Interviewer: The target is a two-component response regulator of the CheY subfamily, from Cyanophyceae, and the binder is a nanobody.

Target sequence: MSHKQILIVDDDDTVRATVEFSLEVTTNWKILTACSGKEGLSLAQSKSPDLIILDVMMPVLDGIEVLQQLRTNISTQKIPVIFLTAKTLTQEQQKLKNLGVQGIISKPFDAINLEKQICLLLDW

Starting nanobody: QLQLVESGGGLVQAGGSLRLSCTASGSTSKMGWFRQGPGKEREFVAVISWAGGYTYYVDSVKGRFTISRDNAKNTLYLQMNSLKSEDTAVYYCAARDEGDASESYWGKGTRVTVSS

Backbone model:
């Protein structure tokens, strides 16, 4: 049985709760949450999730900085990352894609189809 | 197989209140509400843990809506106060059952219309 473990990193309590519950009601995946970039890095290293859903705009340590640190640590460097972003401009999204992520999910997102979006981006 | 049945929807004037109920046919763990307004995607409204210790609300309803549950009756509630026209939607109950298999379930929805 293929059980995925997903880590959600977002400082917005509502976004975290929304993604968590939406995936819980549409999948059998295990959902881990982090409210900061620092917590996200710690959980990525200790739990080795199958995917990190990573908010771009966070205080103190933003999503781009978190991604950079994930890629420099041998224990986390291969974990797929999907960014969450409110950015709608094509140029801004292309810059994010060039950072070596598996995809981008725009806010606001379709809660019912979130699992399908993830599977499409990751070829799951 | 767990069934979820929503009730309590209706027509209400702006500024008014409604209380939605969702009765589950068996024990549940996490339960919550989603809604779909005309021409919009279905959006998260609120979620509550089994023990009631964790509740989260979308910002647009914070302070106006209250989620609660009565585990003895297997019933989830959404008290909606100070209703606005933008709260017009079909409201859906969602839940996970209790158990190692951890399946999820949805109700068919109850319509809320807020008139100005």
């Amino acid at each position: 049985m293929s059980h995925k473990q997903i880590l959600i990193v977002d400082d917005d309590d509502t976004v975290r709760a929304t993604v968590e519950f939406s995936l819980e009601v549409t999948t059998n995946w295990k959902i881990l949450t982090a409210c900061s970039g620092k917590e996200g890095l710690s959980l990525a290293q200790s739990k080795s999730p199958d995917l990190i859903i990573l908010d771009v705009m966070m205080p103190v340590l933003d999503g781009i900085e978190v991604l950079q640190q994930l890629r420099t640590n041998i224990s986390t460097q291969k974990i797929p990352v999907i960014f969450l972003t409110a950015k709608t401009l094509t140029q801004e999204q292309q810059k994010l894609k060039n950072l070596g992520v598996q995809g981008i999910i725009s806010k606001p997102f379709d809660a019912i189809n979130l699992e399908k979006q993830i599977c499409l981006l990751l070829d799951w | 197989q767990l069934q979820l049945v929503e009730s309590g929807g209706g027509l209400v004037q702006a500024g008014g209140s409604l209380r939605l109920s969702c009765t589950a046919s068996g024990s549940t763990s996490k339960m919550g509400w989603f809604r779909q307004g005309p021409g919009k995607e279905r959006e998260f409204v609120a979620v509550i843990s089994w023990a009631g210790g964790y509740t989260y609300y979308v910002d647009s309803v914070k302070g106006r809506f209250t989620i609660s549950r009565d585990n003895a009756k297997n019933t989830l509630y959404l008290q909606m106060n100070s209703l606005k026209s933008e709260d017009t939607a079909v409201y859906y109950c969602a839940a996970r059952d209790e158990g190692d298999a951890s399946e999820s379930y949805w109700g068919k929805g109850t319509r809320v219309t807020v008139s100005s």

How does the starting design sit?

Designer: Every structure and outcome here is computed rather than measured. Numbering runs sequentially along each chain, without an antibody scheme. The nanobody lies along the target helix bearing Ala17, Glu20, Phe21, Glu24 and Val25, and also reaches the target's loop residue Ile112.

Interviewer: The first round changes binder Ser49 to Tyr. The serine has no lasting contact with the target. Would you expect this to loosen the binder's hold?

Designer: No, the predicted hold is far tighter. Tyr49 rests against target Ala17 and Glu20 and hydrogen-bonds to that glutamate. Its ring probably spans a gap that serine cannot, bringing a hydroxyl within reach of the acid. This variant becomes the parent, the design that further mutations build on and are compared with.

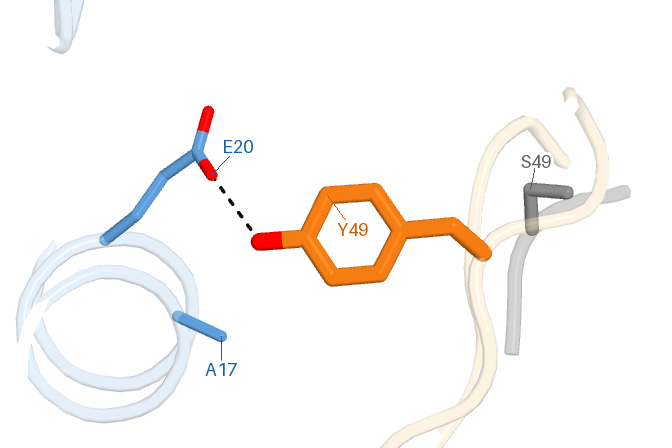
Ser49 to Tyr beside target Ala17 and Glu20, with the old side chain gray, the new one orange and target residues blue. Each close-up shows one of several predicted models, with close polar atoms joined by dashes; the text follows the consensus of the predictions, so the two can differ.

Interviewer: Does changing that Tyr49 to Ala, where it meets target Ala17 and Glu20, improve complementarity?

Designer: No, predicted binding worsens. Alanine makes no steady contact, and binder Phe44 loses its packing against target Phe21. This supports the idea that position 49 needs reach, and Tyr49 stays.

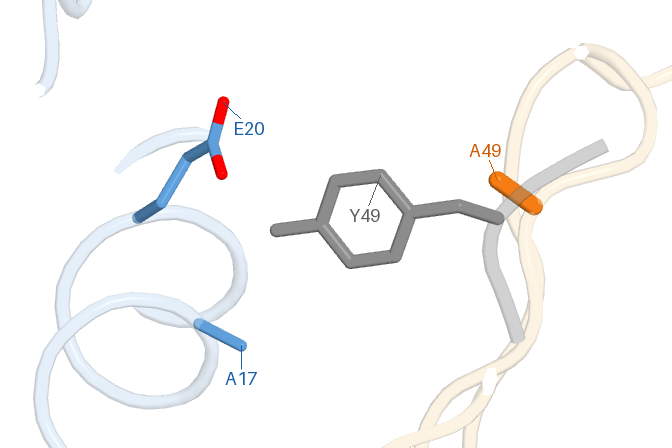
Tyr49 to Ala, with target Ala17 and Glu20.

Interviewer: Binder Arg96 leans on target Glu24 and hydrogen-bonds to its backbone. Can the Arg96 to Gly variant out-bind the parent?

Designer: No, it is predicted to fall short. Glycine only grazes target Phe21 and Glu24. Binder Ala94 also loses contact with target Val25, and binder Ser104 loses its hydrogen bond to the target backbone. The long arginine seems to steady neighboring contacts as well as making its own.

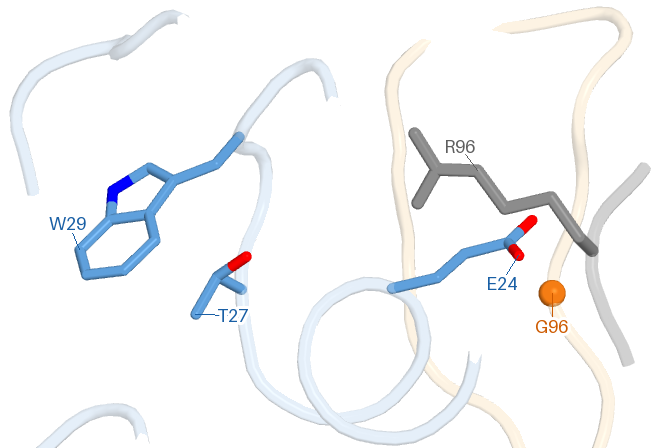
Arg96 to Gly, with target Glu24, Thr27 and Trp29.

Interviewer: In the parent, Ser104 hydrogen-bonds to the backbone of target Glu24 and touches target Val25. Does Ser104 to Tyr weaken or strengthen the association?

Designer: It greatly weakens the predicted association, and no reliable binding arrangement emerges. The ring may be too bulky for a spot so near the end of the target helix.

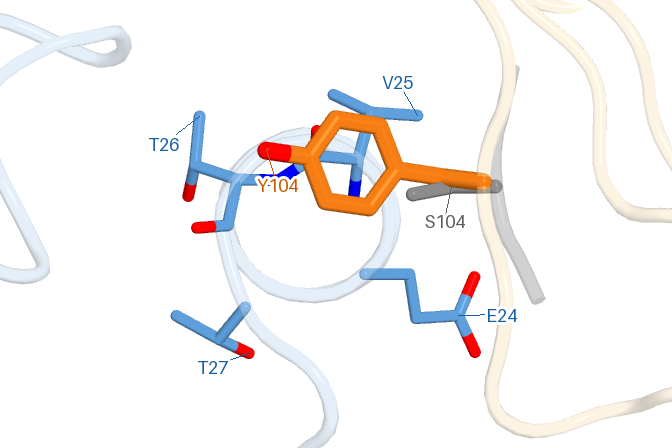
Ser104 to Tyr laid onto the parent's pose, with target Glu24, Val25, Thr26 and Thr27.

Interviewer: Binder Lys30 forms salt bridges with target Glu20 and Glu24 and lies against target Phe21. Does Lys30 to Gly reduce binding?

Designer: Yes, predicted binding drops sharply, and the nanobody cannot be placed with confidence. Lysine likely suits this site because its positive tip pairs with the acids while its hydrocarbon stem covers the ring. Glycine offers neither feature.

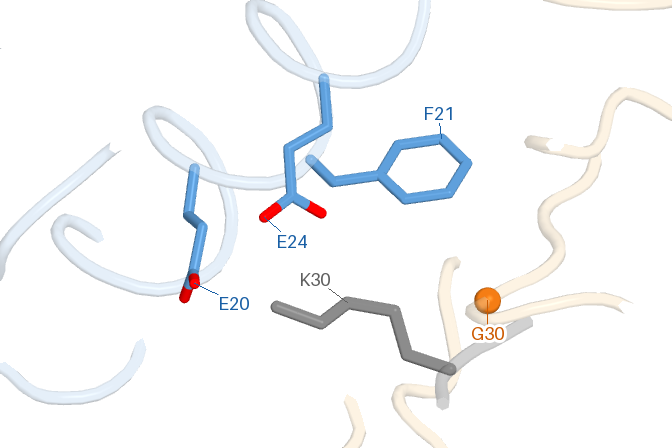
Lys30 to Gly, with target Glu20, Phe21 and Glu24.

Interviewer: Binder Val47 also touches target Phe21. Would you expect Val47 to Lys to loosen the hold?

Designer: Yes, the computed hold is much looser, with no dependable pose. My inference is that a long, charged side chain fits poorly where compact, nonpolar valine meets the aromatic ring.

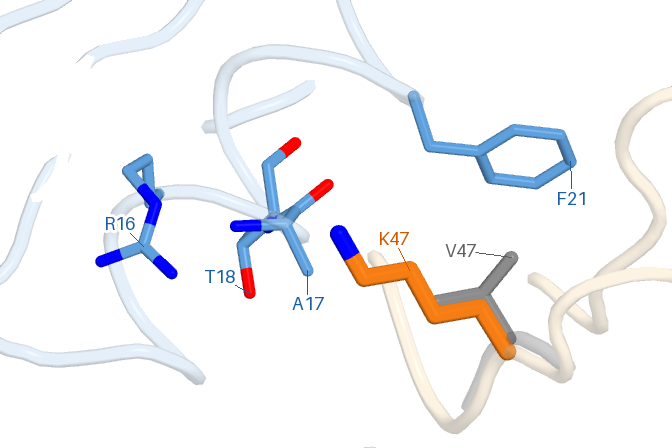
Val47 to Lys laid onto the parent's pose, with target Arg16, Ala17, Thr18 and Phe21.

Interviewer: Binder Met31 just brushes target Phe21. Does Met31 to Leu improve complementarity?

Designer: No, predicted binding is essentially unchanged. Leucine brushes the same ring, while nearby contacts reshuffle. For example, binder Arg96 gains a hydrogen bond to the backbone of target Thr27, but binder Ala94 loses contact with target Phe21. The gains and losses may cancel, and the parent keeps Met31.

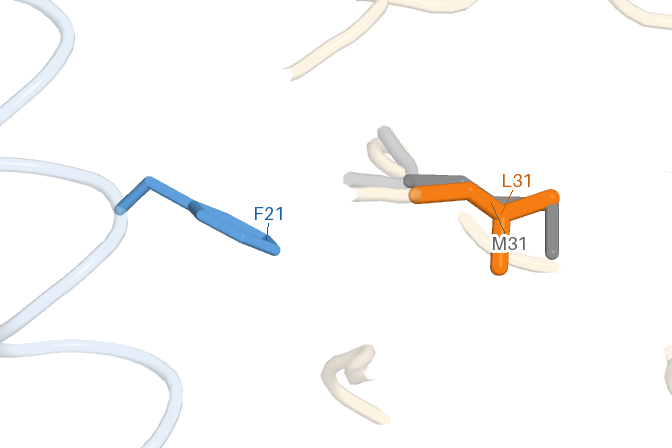
Met31 to Leu, with target Phe21.

Interviewer: Back to binder Ser104, with its hydrogen bond to the backbone of target Glu24 and its contact with target Val25. Can the Ser104 to Gly variant out-bind the parent?

Designer: Yes, the prediction is that it can, so it becomes the parent. Glycine only skims target Glu24, Val25 and Thr27, but binder Arg96 gains hydrogen bonds to the backbone of target Thr27 and Trp29. Removing the side chain plausibly gives the binder's loop the room or flexibility to settle against the target.

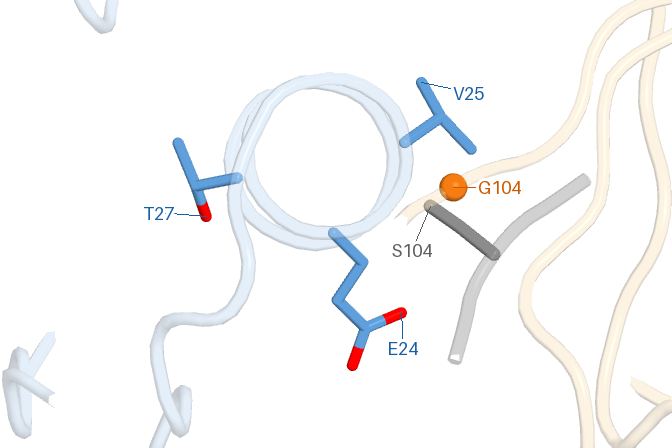
Ser104 to Gly, with target Glu24, Val25 and Thr27.

Interviewer: Binder Gly32 scarcely reaches target Phe21. Does Gly32 to Leu weaken or strengthen the association?

Designer: It weakens the modelled association. Leucine does press against target Phe21 and Val25, but the nanobody shifts. Binder Glu41 picks up target Pro108 and Phe109, and binder Glu43 picks up target Thr14. Meanwhile, binder Lys30 loses its salt bridge to target Glu20 and its contact with Phe21, and binder Tyr49 loses its hydrogen bond to Glu20. The added bulk apparently levers the binder away from more valuable interactions.

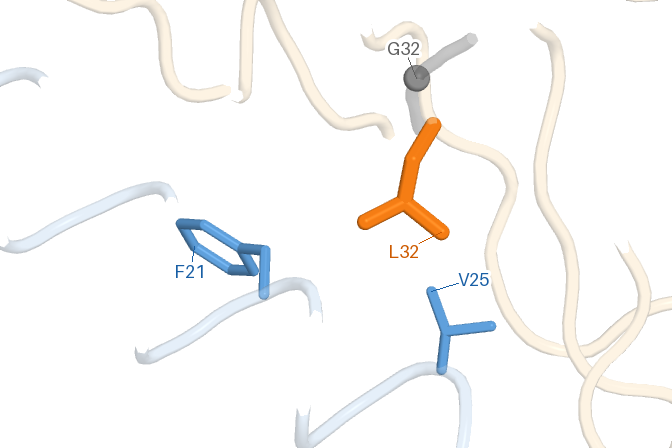
Gly32 to Leu, with target Phe21 and Val25.

Interviewer: Binder Gly104 lightly touches target Glu24, Val25 and Thr27. Does Gly104 to Phe reduce binding?

Designer: Yes, predicted binding falls steeply, leaving no trustworthy pose. Since tyrosine also fares badly here, the bulky ring they share is the likely problem.

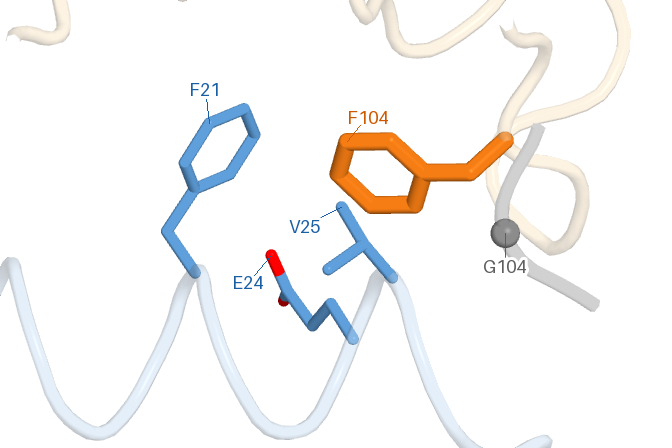
Gly104 to Phe, with target Phe21, Glu24 and Val25.

Interviewer: Would you expect binder Gly32 to Asp, at that faint contact with target Phe21, to loosen the hold?

Designer: Yes, the predicted hold is far looser, and the binder's placement becomes uncertain. Leucine already suggests that space is limited. Aspartate would probably add the cost of burying a charge beside the target's nonpolar Phe21 and Val25.

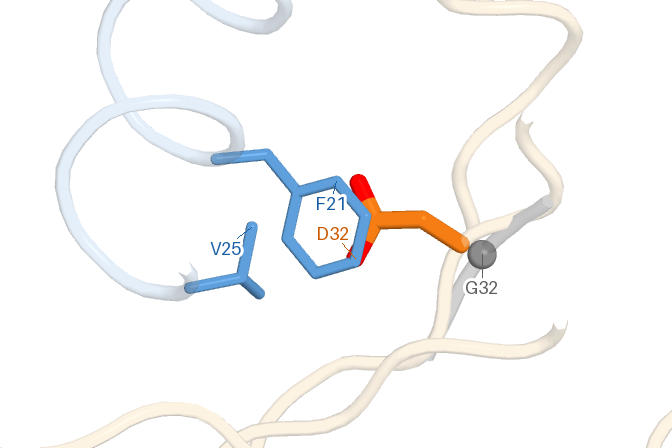
Gly32 to Asp laid onto the parent's pose, with target Phe21 and Val25.

Interviewer: The parent still has Gly104 skimming target Glu24, Val25 and Thr27. Does Gly104 to Lys improve complementarity?

Designer: No, computed binding worsens, even though lysine lies along target Val25, Thr26 and Thr27 and binder Glu41 gains a hydrogen bond to target Asn113. A flexible chain may find a way into this tight spot more easily than a ring, while still fitting less well than glycine.

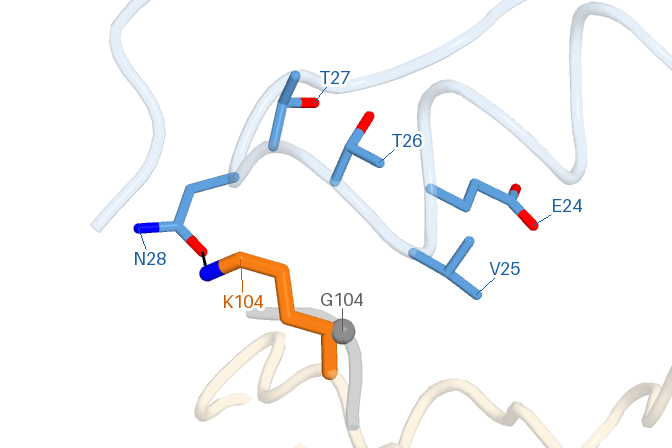
Gly104 to Lys, with target Glu24 through Asn28.

Interviewer: Replacing the same glycine and its light contacts, can the Gly104 to Glu variant out-bind the parent?

Designer: No, it is predicted to fall far short, with no convincing pose. Crowding is again plausible, perhaps compounded by repulsion from target Glu24 and the backbone carbonyls at the helix end. Gly104 stays.

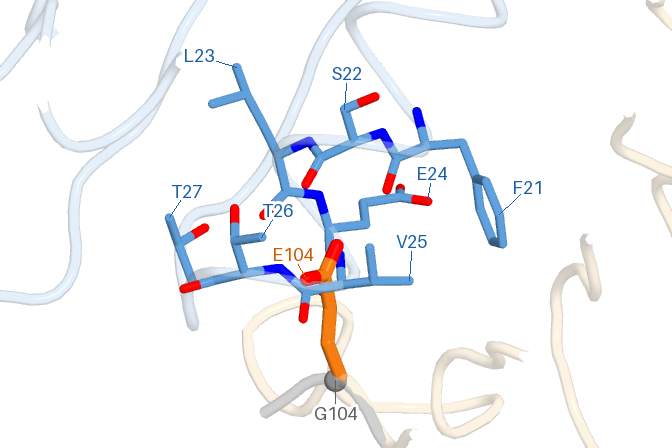
Gly104 to Glu laid onto the parent's pose, with target Phe21 through Thr27.

Interviewer: Binder Tyr54 has no persistent target contact. Does Tyr54 to Asp weaken or strengthen the association?

Designer: It strengthens the predicted association, and Asp54 joins the parent. The aspartate makes no steady contact either, although binder Lys30 now nestles against target Glu20. The effect may be indirect, since the contacts do not really explain it.

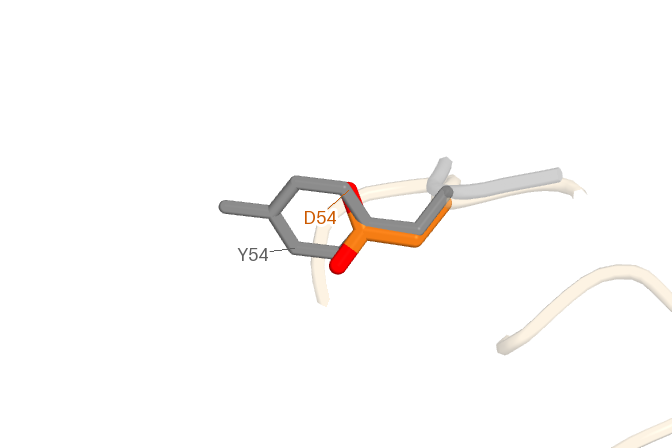
Tyr54 to Asp, with no target residue close enough to be drawn.

Interviewer: Binder Ala95 has only glancing contact with target Phe21 and Val25. Does Ala95 to Ile reduce binding?

Designer: Yes, it reduces predicted binding. Isoleucine still only grazes those residues, and binder Lys30 loses its new packing against target Glu20. The larger, branched side chain may disturb the nanobody's own structure without adding useful contact.

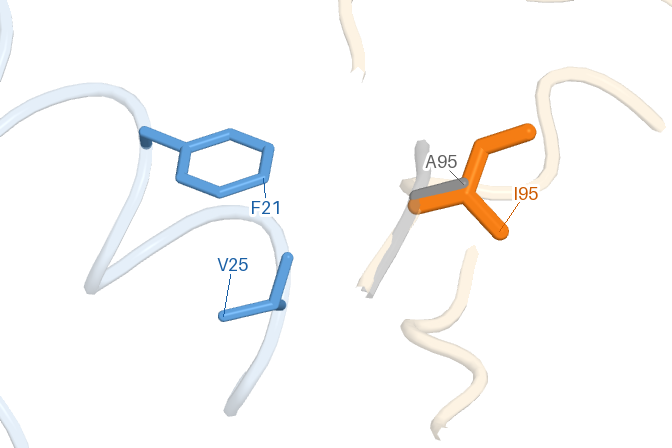
Ala95 to Ile, with target Phe21 and Val25.

Interviewer: Binder Ser102 has no regular partner on the target. Would you expect Ser102 to Pro to loosen the hold?

Designer: No, the modelled hold is about the same. Proline just brushes target Asn28, probably too lightly to matter, and the parent keeps serine.

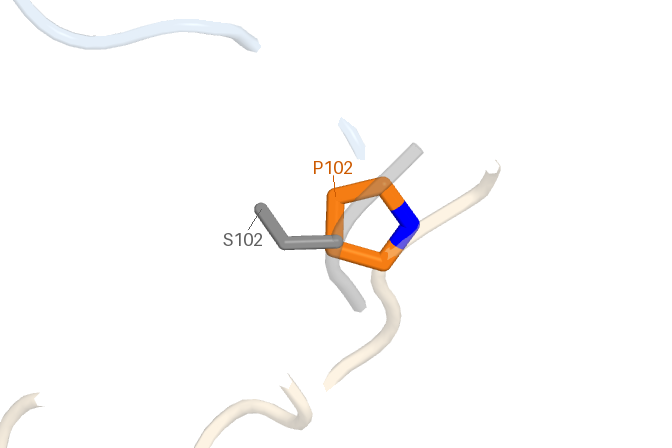
Ser102 to Pro, with no target residue close enough to be drawn.

Interviewer: Binder Ala101 also lacks a steady contact. Does Ala101 to Leu improve complementarity?

Designer: No, predicted binding hardly changes. Leucine makes only marginal contact with target His3, which suggests a position at the fringe of the interface. Ala101 stays.

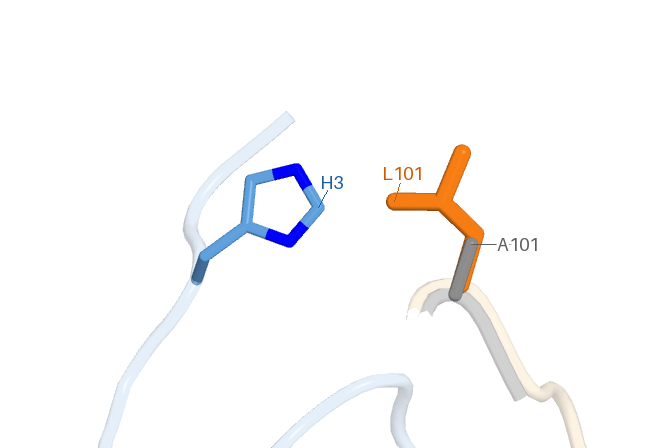
Ala101 to Leu, with target His3.

Interviewer: Binder Tyr56 rests on target Asp13 and Ala17. Can the Tyr56 to Phe variant out-bind the parent?

Designer: No, the prediction is roughly a tie. Phenylalanine keeps the same partners, though binder Phe34 loses contact with target Ile112. The ring seems to do the work here, with little help from the hydroxyl. The parent retains Tyr56.

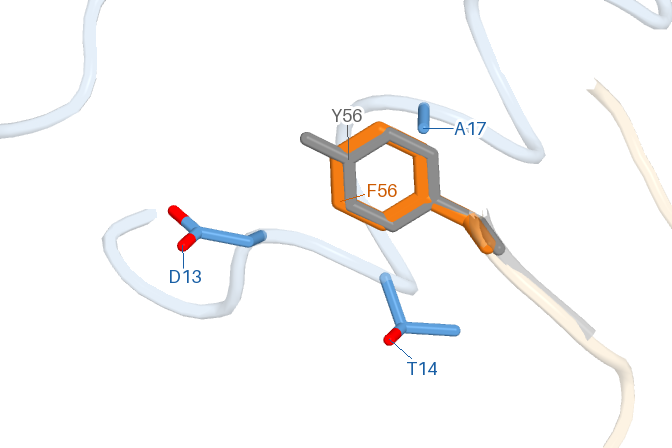
Tyr56 to Phe, with target Asp13, Thr14 and Ala17.

Interviewer: Binder Trp50 makes no sustained contact with the target. Does Trp50 to Val weaken or strengthen the association?

Designer: It strengthens the computed association, and the mutation is kept. Valine has no steady target contact either, so the contacts leave this unexplained. A smaller neighbor might help the binder position Tyr49, but that is conjecture.

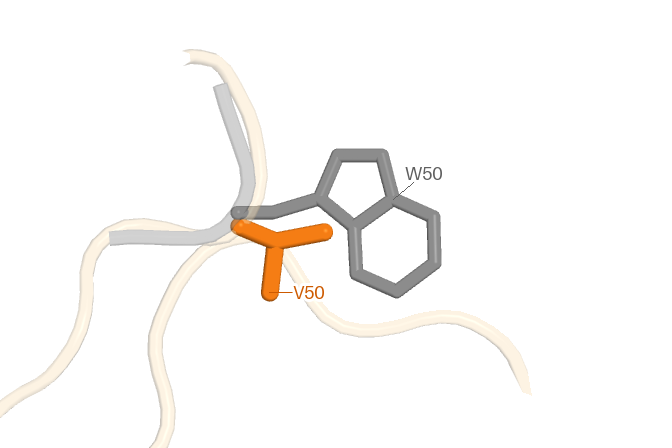
Trp50 to Val, with no target residue close enough to be drawn.

Interviewer: Which design comes out best overall?

Designer: The one combining Ser49 to Tyr, Trp50 to Val, Tyr54 to Asp and Ser104 to Gly. It is predicted to bind far better than the starting design, and its interface is confidently modelled.

Final sequence: QLQLVESGGGLVQAGGSLRLSCTASGSTSKMGWFRQGPGKEREFVAVIYVAGGDTYYVDSVKGRFTISRDNAKNTLYLQMNSLKSEDTAVYYCAARDEGDASEGYWGKGTRVTVSS

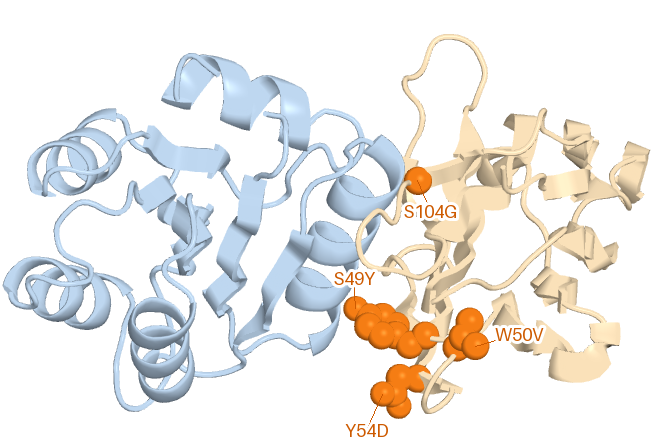
The whole final complex, with the target pale blue, the binder pale orange and the side chains that differ from the start as orange spheres.

Interviewer: So what does this target want from a binder?

Designer: The predictions favor a nonpolar surface around target Phe21 and Val25. Binder Phe34, Phe44, Val47, Ala94 and Trp106 supply it, though only Val47 is varied in these rounds. Beside that patch, they favor a long, positive side chain like binder Lys30 to pair with target Glu20 and Glu24, and a ring with a hydroxyl like binder Tyr49 to reach target Ala17 and Glu20. At binder position 56, tyrosine and phenylalanine serve about equally.

Where the target helix ends, the predictions favor binder Arg96 hydrogen-bonding to the target backbone, with glycine at binder position 104. In the final model, that glycine makes its own backbone hydrogen bond to target Glu24. Binder Val50 and Asp54 are also favored, for unclear reasons.

They argue against stripping the side chains from binder positions 30, 49 and 96, putting lysine at 47 or aspartate at 32, and adding bulk at 32, 95 or 104. In the tight spots, they favor small residues that appear to leave neighboring interactions intact, even when a larger one would touch more of the target.